Engineer: The surface this minibinder covers, on a LysM domain-containing protein from Mesonia, takes in one face of a helix, a loop near the N-terminus and a stretch near the C-terminus.

The target sequence is MKSFLFNKNKGVCLFDFEQTTAESNAQAIQNMRNLLNIHKMSIHDLNLELADGILTVYGEVNCQKTKEIVILLLGNAKGIACVNDKMSLYQELTNGPANANKPSQFYEITPTDNLKKIAKRFYGDESYIDKIINANKPLLTGPTDVFSGLVIRIPN

The starting binder sequence is NRFAGLNPEEFYRAYIEAQNRVRLESLKESGLSEAEQKRYDDEFMARRQIAHNEFAAEEERKERARQ

Backbone model:
Amino acid sequence: MKSFLFNKNKGVCLFDFEQTTAESNAQAIQNMRNLLNIHKMSIHDLNLELADGILTVYGEVNCQKTKEIVILLLGNAKGIACVNDKMSLYQELTNGPANANKPSQFYEITPTDNLKKIAKRFYGDESYIDKIINANKPLLTGPTDVFSGLVIRIPN
Amino acid sequence: NRFAGLNPEEFYRAYIEAQNRVRLESLKESGLSEAEQKRYDDEFMARRQIAHNEFAAEEERKERARQ
Repeated sequence: MKSFLFNKNKGVCLFDFEQTTAESNAQAIQNMRNLLNIHKMSIHDLNLELADGILTVYGEVNCQKTKEIVILLLGNAKGIACVNDKMSLYQELTNGPANANKPSQFYEITPTDNLKKIAKRFYGDESYIDKIINANKPLLTGPTDVFSGLVIRIPN
Repeated sequence: NRFAGLNPEEFYRAYIEAQNRVRLESLKESGLSEAEQKRYDDEFMARRQIAHNEFAAEEERKERARQ
């Protein structure tokens, strides 16, 4: 199990995080399922547990990138402080390159950031913004999609 | 709950609107002029509208295939 920290005060208002009833949690979980569905995220046997801003995600995904995008789509919902990853990779005997399954670094965007600055910081060249955008699709579709407090993945 | 009972297309549109709200808050903190903020807003909405139209077209094709 691995835990990922998110800024609970930042993010897209997907559910009412001020309510902690079982009915409110069930609706939040349904909204999260719907969010993954509209983005065509391929995840088998999806199960979500939510308590006090801590989201636990179960299921099977086909690659590390898909796992990270699922975590980012859900974790960037306002009110989520932590995502506990209990997902597994499809076909645990993957014979592909070990690098394909290596985790990416997660990065929280600050008020002074833009994708050009982030690209220059991590790759030394502002021209790498498309690499970052593509690694975060469908969370990002272009450079105007970022906001302060958004967590993204920085591809290798 | 603005997301309750929505079909996939309606859910997508509501999600875009929710994304725009958090993005607008961030733009107000940016120091950009109101005109620059409006240009960023227009680009975001245009880009997301294109993605939503493609989503809606795909859903319509799926519905026709089932009938």

How do the two fit together?

Analyst: The binder's opening loop and first helix lie across target residues including Val12, Leu14, Leu35, Ile38 and Phe147. Its second helix runs past the target's Thr141 to Asp145. Every structure and outcome here is a computed prediction, with no laboratory measurement behind it. Each step is compared with the baseline, the best design so far.

Engineer: Does F3N/F44Y improve recognition of the target?

Analyst: No, predicted recognition worsens sharply. Binder Phe3, in the opening loop, normally rests against target Leu14 and Asn31, while Phe44, in the second helix, meets target Asp145. The variant cannot be placed reliably, and the loss cannot be assigned to either edit alone.

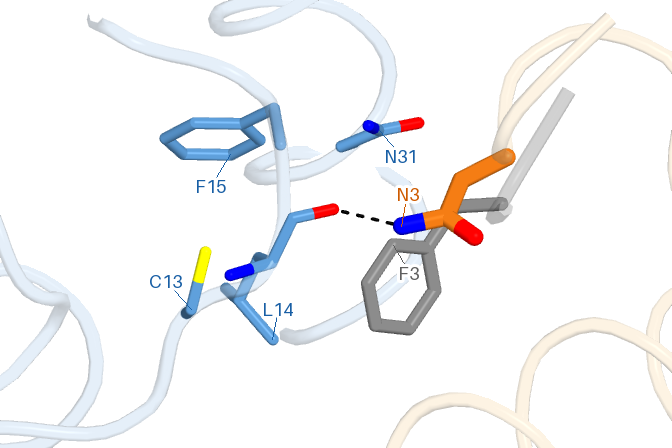
F3N near target Cys13, Leu14, Phe15 and Asn31, with the old side chain gray, the new one orange and target residues blue. These views use one predicted model apiece and draw its polar contacts as dashes; the text counts only contacts that most of the models share.

Engineer: How does predicted affinity change with Y40Q?

Analyst: It rises, and Y40Q joins the baseline. Tyrosine and glutamine both touch target Thr144 from the second helix. Binder Phe44 now reaches Thr144 too, while Arg47 loses its packing against target Thr141. A slimmer polar side chain may let the helix settle better around Thr144.

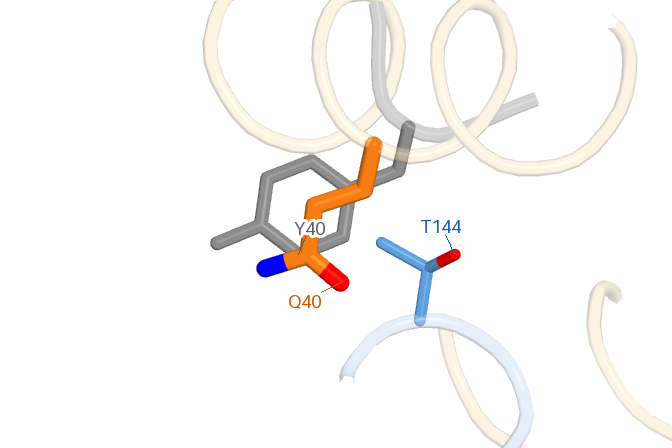
Y40Q beside target Thr144.

Engineer: Which way is Y15D expected to shift affinity?

Analyst: Steeply downward. Binder Tyr15, in the first helix, nestles among target Val12, Leu35, Ile38 and His39. With aspartate, no dependable bound arrangement emerges. A short, charged side chain probably cannot fill this largely hydrophobic site, and is costly to strip of water.

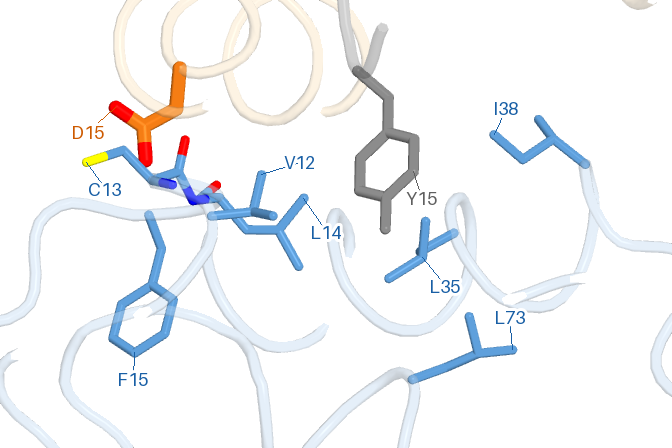
Y15D laid onto the earlier design's pose, near target Val12, Leu14, Leu35 and Ile38.

Engineer: Is the target recognized better with F44D?

Analyst: No, modelled recognition is far worse. The binder's ring lies against target Thr144 and Asp145. Aspartate hydrogen-bonds to Thr144 but puts a negative charge beside Asp145, and repulsion plausibly outweighs the new bond. Binder Ser26 also loses hold of target Phe147 and Ser148.

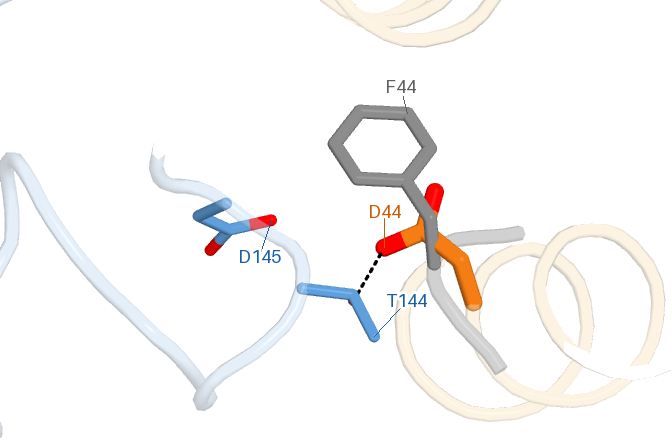
F44D beside target Thr144 and Asp145.

Engineer: What happens to predicted affinity with F3H?

Analyst: It falls. Histidine only grazes target Leu14 and Asn31, where phenylalanine sits snugly, and a new contact between binder Tyr15 and target Leu14 does not compensate. This loop position seems to prefer the larger, more hydrophobic ring.

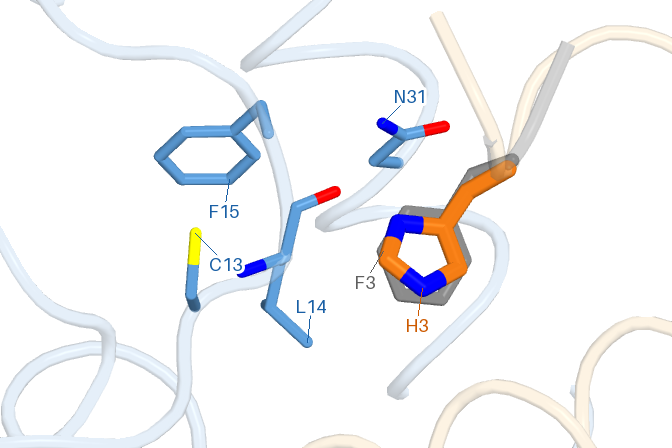
F3H near target Cys13, Leu14, Phe15 and Asn31.

Engineer: In which direction does N1Q move affinity?

Analyst: Neither; predicted affinity is about the same, so the baseline keeps Asn1. That terminal residue leans on target Gln27, whereas glutamine just brushes target Asp16 and Gln27. Binder Val22 also slips off target Gly11. Neither weakened contact appears to matter much here.

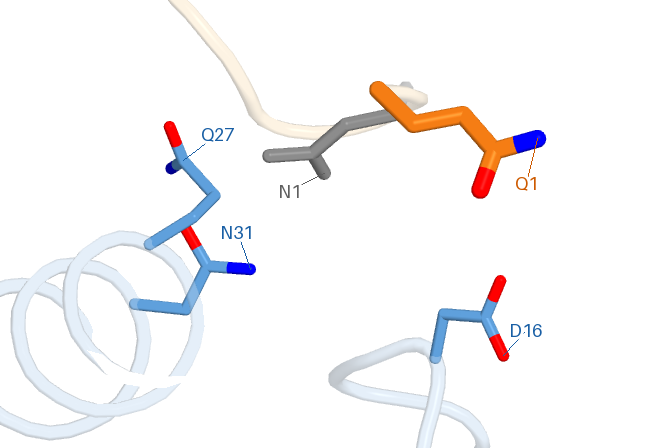
N1Q near target Asp16, Gln27 and Asn31.

Engineer: Does S26H/R47I give better recognition?

Analyst: No, it is predicted to worsen. In the first helix, histidine keeps serine's contact with target Phe147 and its hydrogen bond to the Ser148 backbone, and adds packing against Ser148. In the second, isoleucine touches target Thr141 but gives up arginine's hydrogen bond to that residue's backbone and its contact with Gly142. The missing bond is a plausible cause, though this step does not separate the edits.

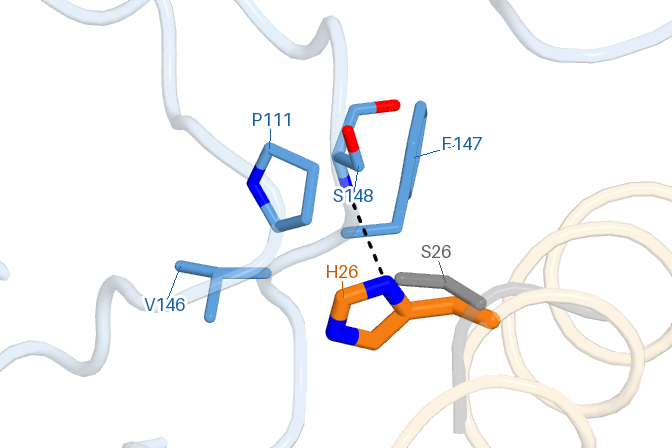
S26H near target Val146, Phe147 and Ser148.

Engineer: Describe the change in predicted affinity from E9V/R21E.

Analyst: It rises, and both edits enter the baseline alongside Y40Q. Neither first-helix position touches the target consistently, before or after, so the contacts do not explain the gain or show which edit supplies it.

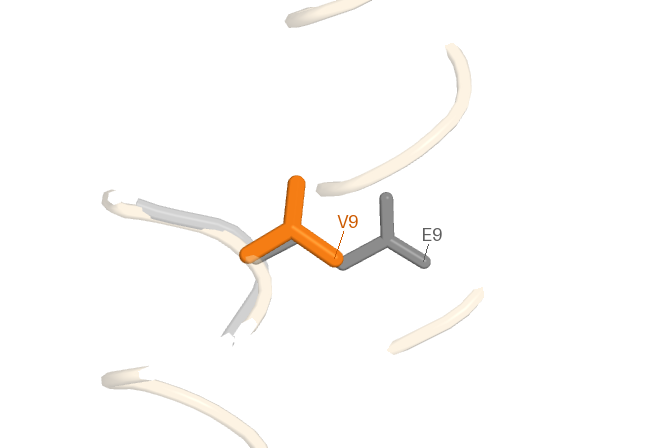
E9V, with no target residue close enough to be drawn.

Engineer: Which way does E43Q push affinity?

Analyst: Downward, the prediction says. Binder Glu43, in the second helix, sits against target Thr144, which glutamine scarcely reaches. Binder Phe44 also loses Thr144, and Ser26 its bond to target Ser148, although Arg48 gains one to the backbone of target Pro138. Glutamate and glutamine are close in size, so the charge may help position this region.

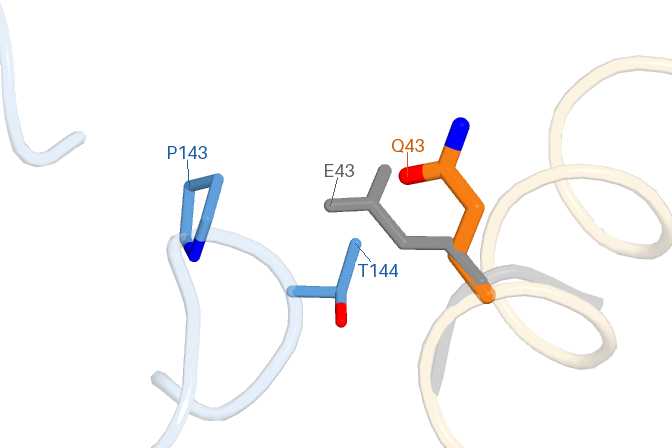
E43Q beside target Pro143 and Thr144.

Engineer: Does R47K improve recognition?

Analyst: No, computed recognition declines. Binder Arg47 hydrogen-bonds to the backbone of target Thr141 and lies over Gly142, while lysine merely skims the target from Thr141 to Pro143. Both are positive, which suggests that arginine's reach and flat, hydrogen-donating tip matter more than charge alone. That also fits the step containing R47I.

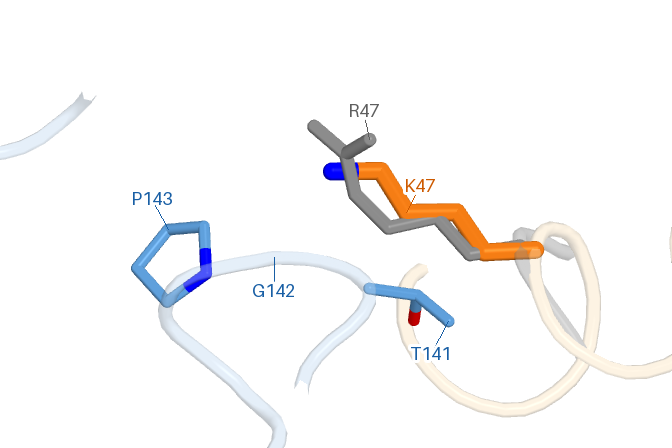
R47K near target Thr141, Gly142 and Pro143.

Engineer: How does predicted affinity respond to F11N/R48S?

Analyst: It falls a long way. Binder Phe11, in the first helix, covers target Asn31, Asn34, Leu35 and Ile38, and asparagine retains only Ile38. Binder Arg48, in the second helix, forms a salt bridge with target Asp145, bonds to the Leu139 backbone and touches Thr141; serine keeps none of this. Hydrophobic cover and polar links vanish together, so either could contribute.

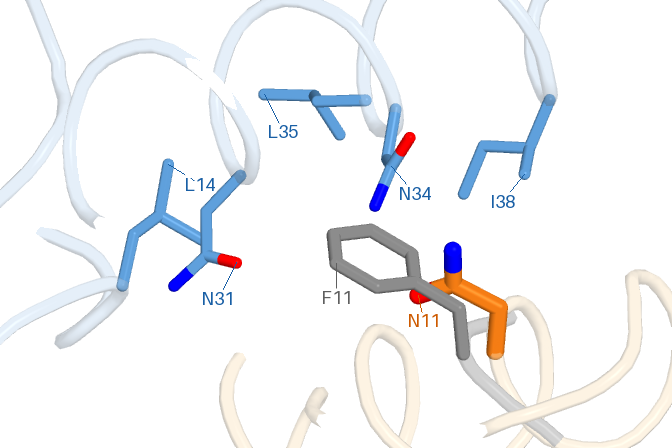
F11N near target Asn31, Asn34, Leu35 and Ile38.

Engineer: Predict the direction of the affinity shift for V22Q/Q40H.

Analyst: Downward; affinity is expected to drop. Glutamine at binder position 22, in the first helix, meets target Gly11, Val12 and Phe147 just as valine does, and His40 still meets target Thr144. Binder Glu43 and Phe44 lose that threonine, while Glu29 gains a salt bridge to target Lys10. The cost might come from an amide among hydrophobic neighbours, from a ring returning to position 40, or both.

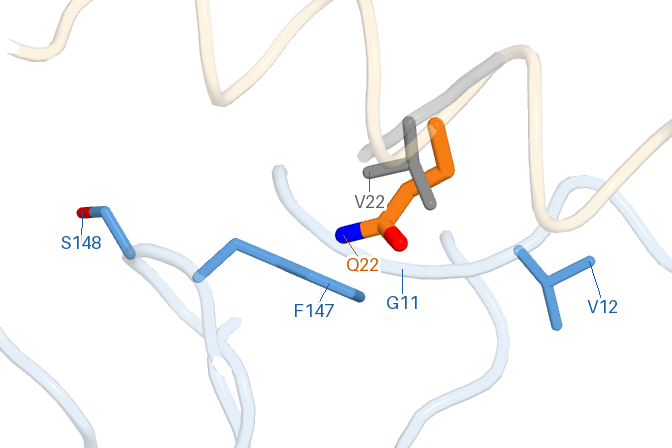
V22Q near target Gly11, Val12, Phe147 and Ser148.

Engineer: Does Y12I/R48V confer improved recognition?

Analyst: No; predicted recognition is essentially unaffected, and the baseline stays. Isoleucine preserves tyrosine's contact from the first helix to target Ile38. Valine drops all of arginine's contacts, including the salt bridge to target Asp145. Elsewhere, binder Tyr15 trades target Ile38 and His39 for Leu14, and new hydrogen bonds reach target Asn31 and Thr144. Arg48 thus looks replaceable, at least alongside Y12I, which hints that Phe11 is the greater loss in F11N/R48S.

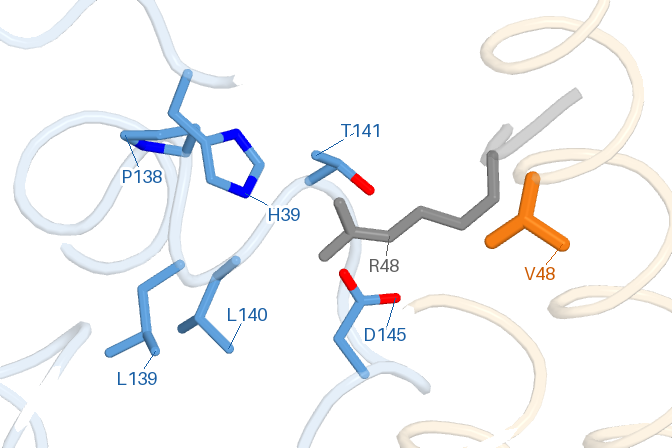
R48V near target Leu139, Thr141 and Asp145.

Engineer: What does Y15V/V22L do to predicted affinity?

Analyst: It lowers it. Valine at binder position 15 keeps target Leu35 and Ile38 but no longer reaches Val12 or His39. Leucine at 22 keeps target Gly11 and Phe147 but also loses Val12. Binder Ser26 disengages, while Arg23 picks up target Thr144. Both replacements are hydrophobic, so poorer shape matching may be responsible, with neither edit isolated.

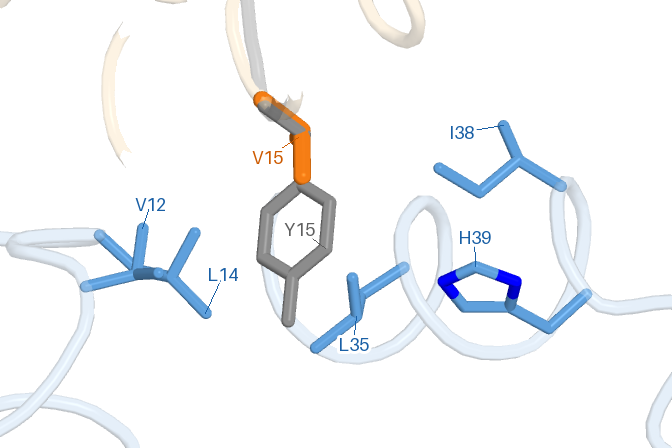
Y15V near target Val12, Leu35, Ile38 and His39.

Engineer: Where does A18M take affinity?

Analyst: Downward, as modelled. Binder Ala18, in the first helix, hardly meets target Val12 and Cys13, and methionine presses against both. Yet binder Ser26 loses its bond to target Ser148, and Phe44 its contact with target Thr144. The extra bulk may act as a wedge, gaining local contact at the expense of the wider fit.

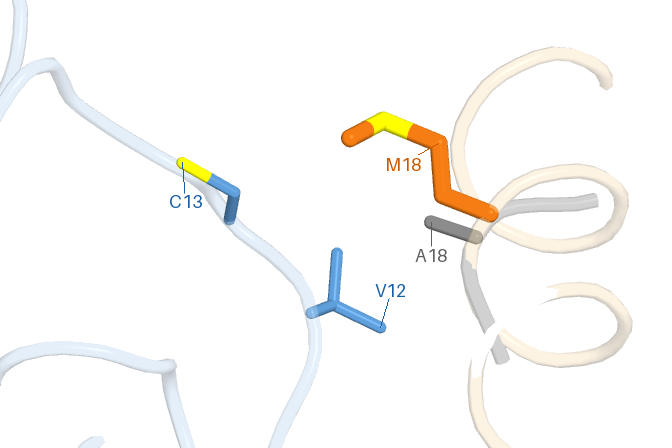
A18M beside target Val12 and Cys13.

Engineer: Is recognition improved by Y15K/S26L?

Analyst: No, it is predicted to be much worse. The variant has no trustworthy placement, so only the old contacts offer clues. Lysine would bring charge to the site around target Val12, Leu35 and Ile38, and leucine lacks serine's hydroxyl for bonding to the target's Ser148 backbone. The result echoes Y15D, though S26L may share the blame.

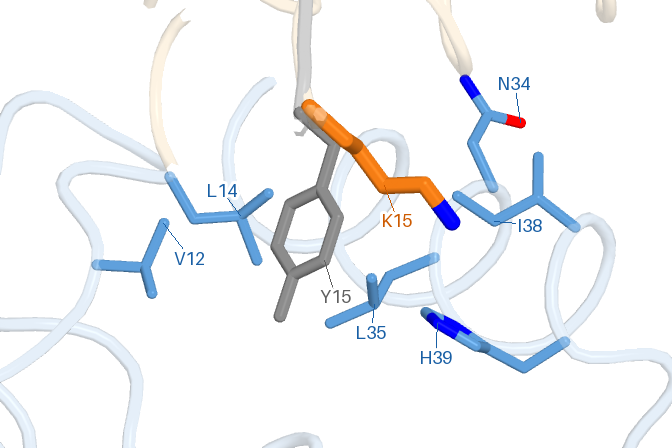
Y15K laid onto the earlier design's pose, near target Val12, Leu35, Ile38 and His39.

Engineer: Which design ranks highest overall?

Analyst: The one carrying E9V/R21E/Y40Q. It is predicted to be far better than the start, with a confidently modelled interface.

Its sequence is NRFAGLNPVEFYRAYIEAQNEVRLESLKESGLSEAEQKRQDDEFMARRQIAHNEFAAEEERKERARQ

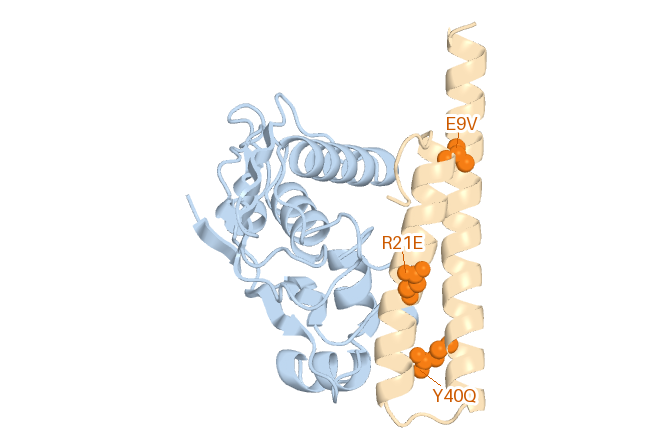
The whole final complex, target pale blue and binder pale orange, with the E9V/R21E/Y40Q side chains as orange spheres.

Engineer: What does this target want from a binder?

Analyst: The predictions favor large aromatic side chains over the target's Val12, Leu14, Leu35 and Ile38, supplied by binder Phe3, Phe11 and Tyr15. Single edits support positions 3 and 15, while the case for 11 rests on paired edits. So does the case for compact Val22 and Ser26 beside target Phe147 and Ser148.

Along the target's Thr141 to Asp145, they favor binder Gln40, Glu43 and Phe44 gathered around target Thr144, with Arg47 bonding to the target backbone. Binder position 1 tolerates glutamine, and positions 12 and 48 accept isoleucine and valine together. Val9 and Glu21 are favored as a pair, for no reason visible in the contacts.

They disfavor charge at binder position 15, an acid at 44 next to target Asp145, smaller polar residues at 3, lysine at 47 and methionine's bulk at 18. An added contact seems worth having only if the rest of the interface stays seated.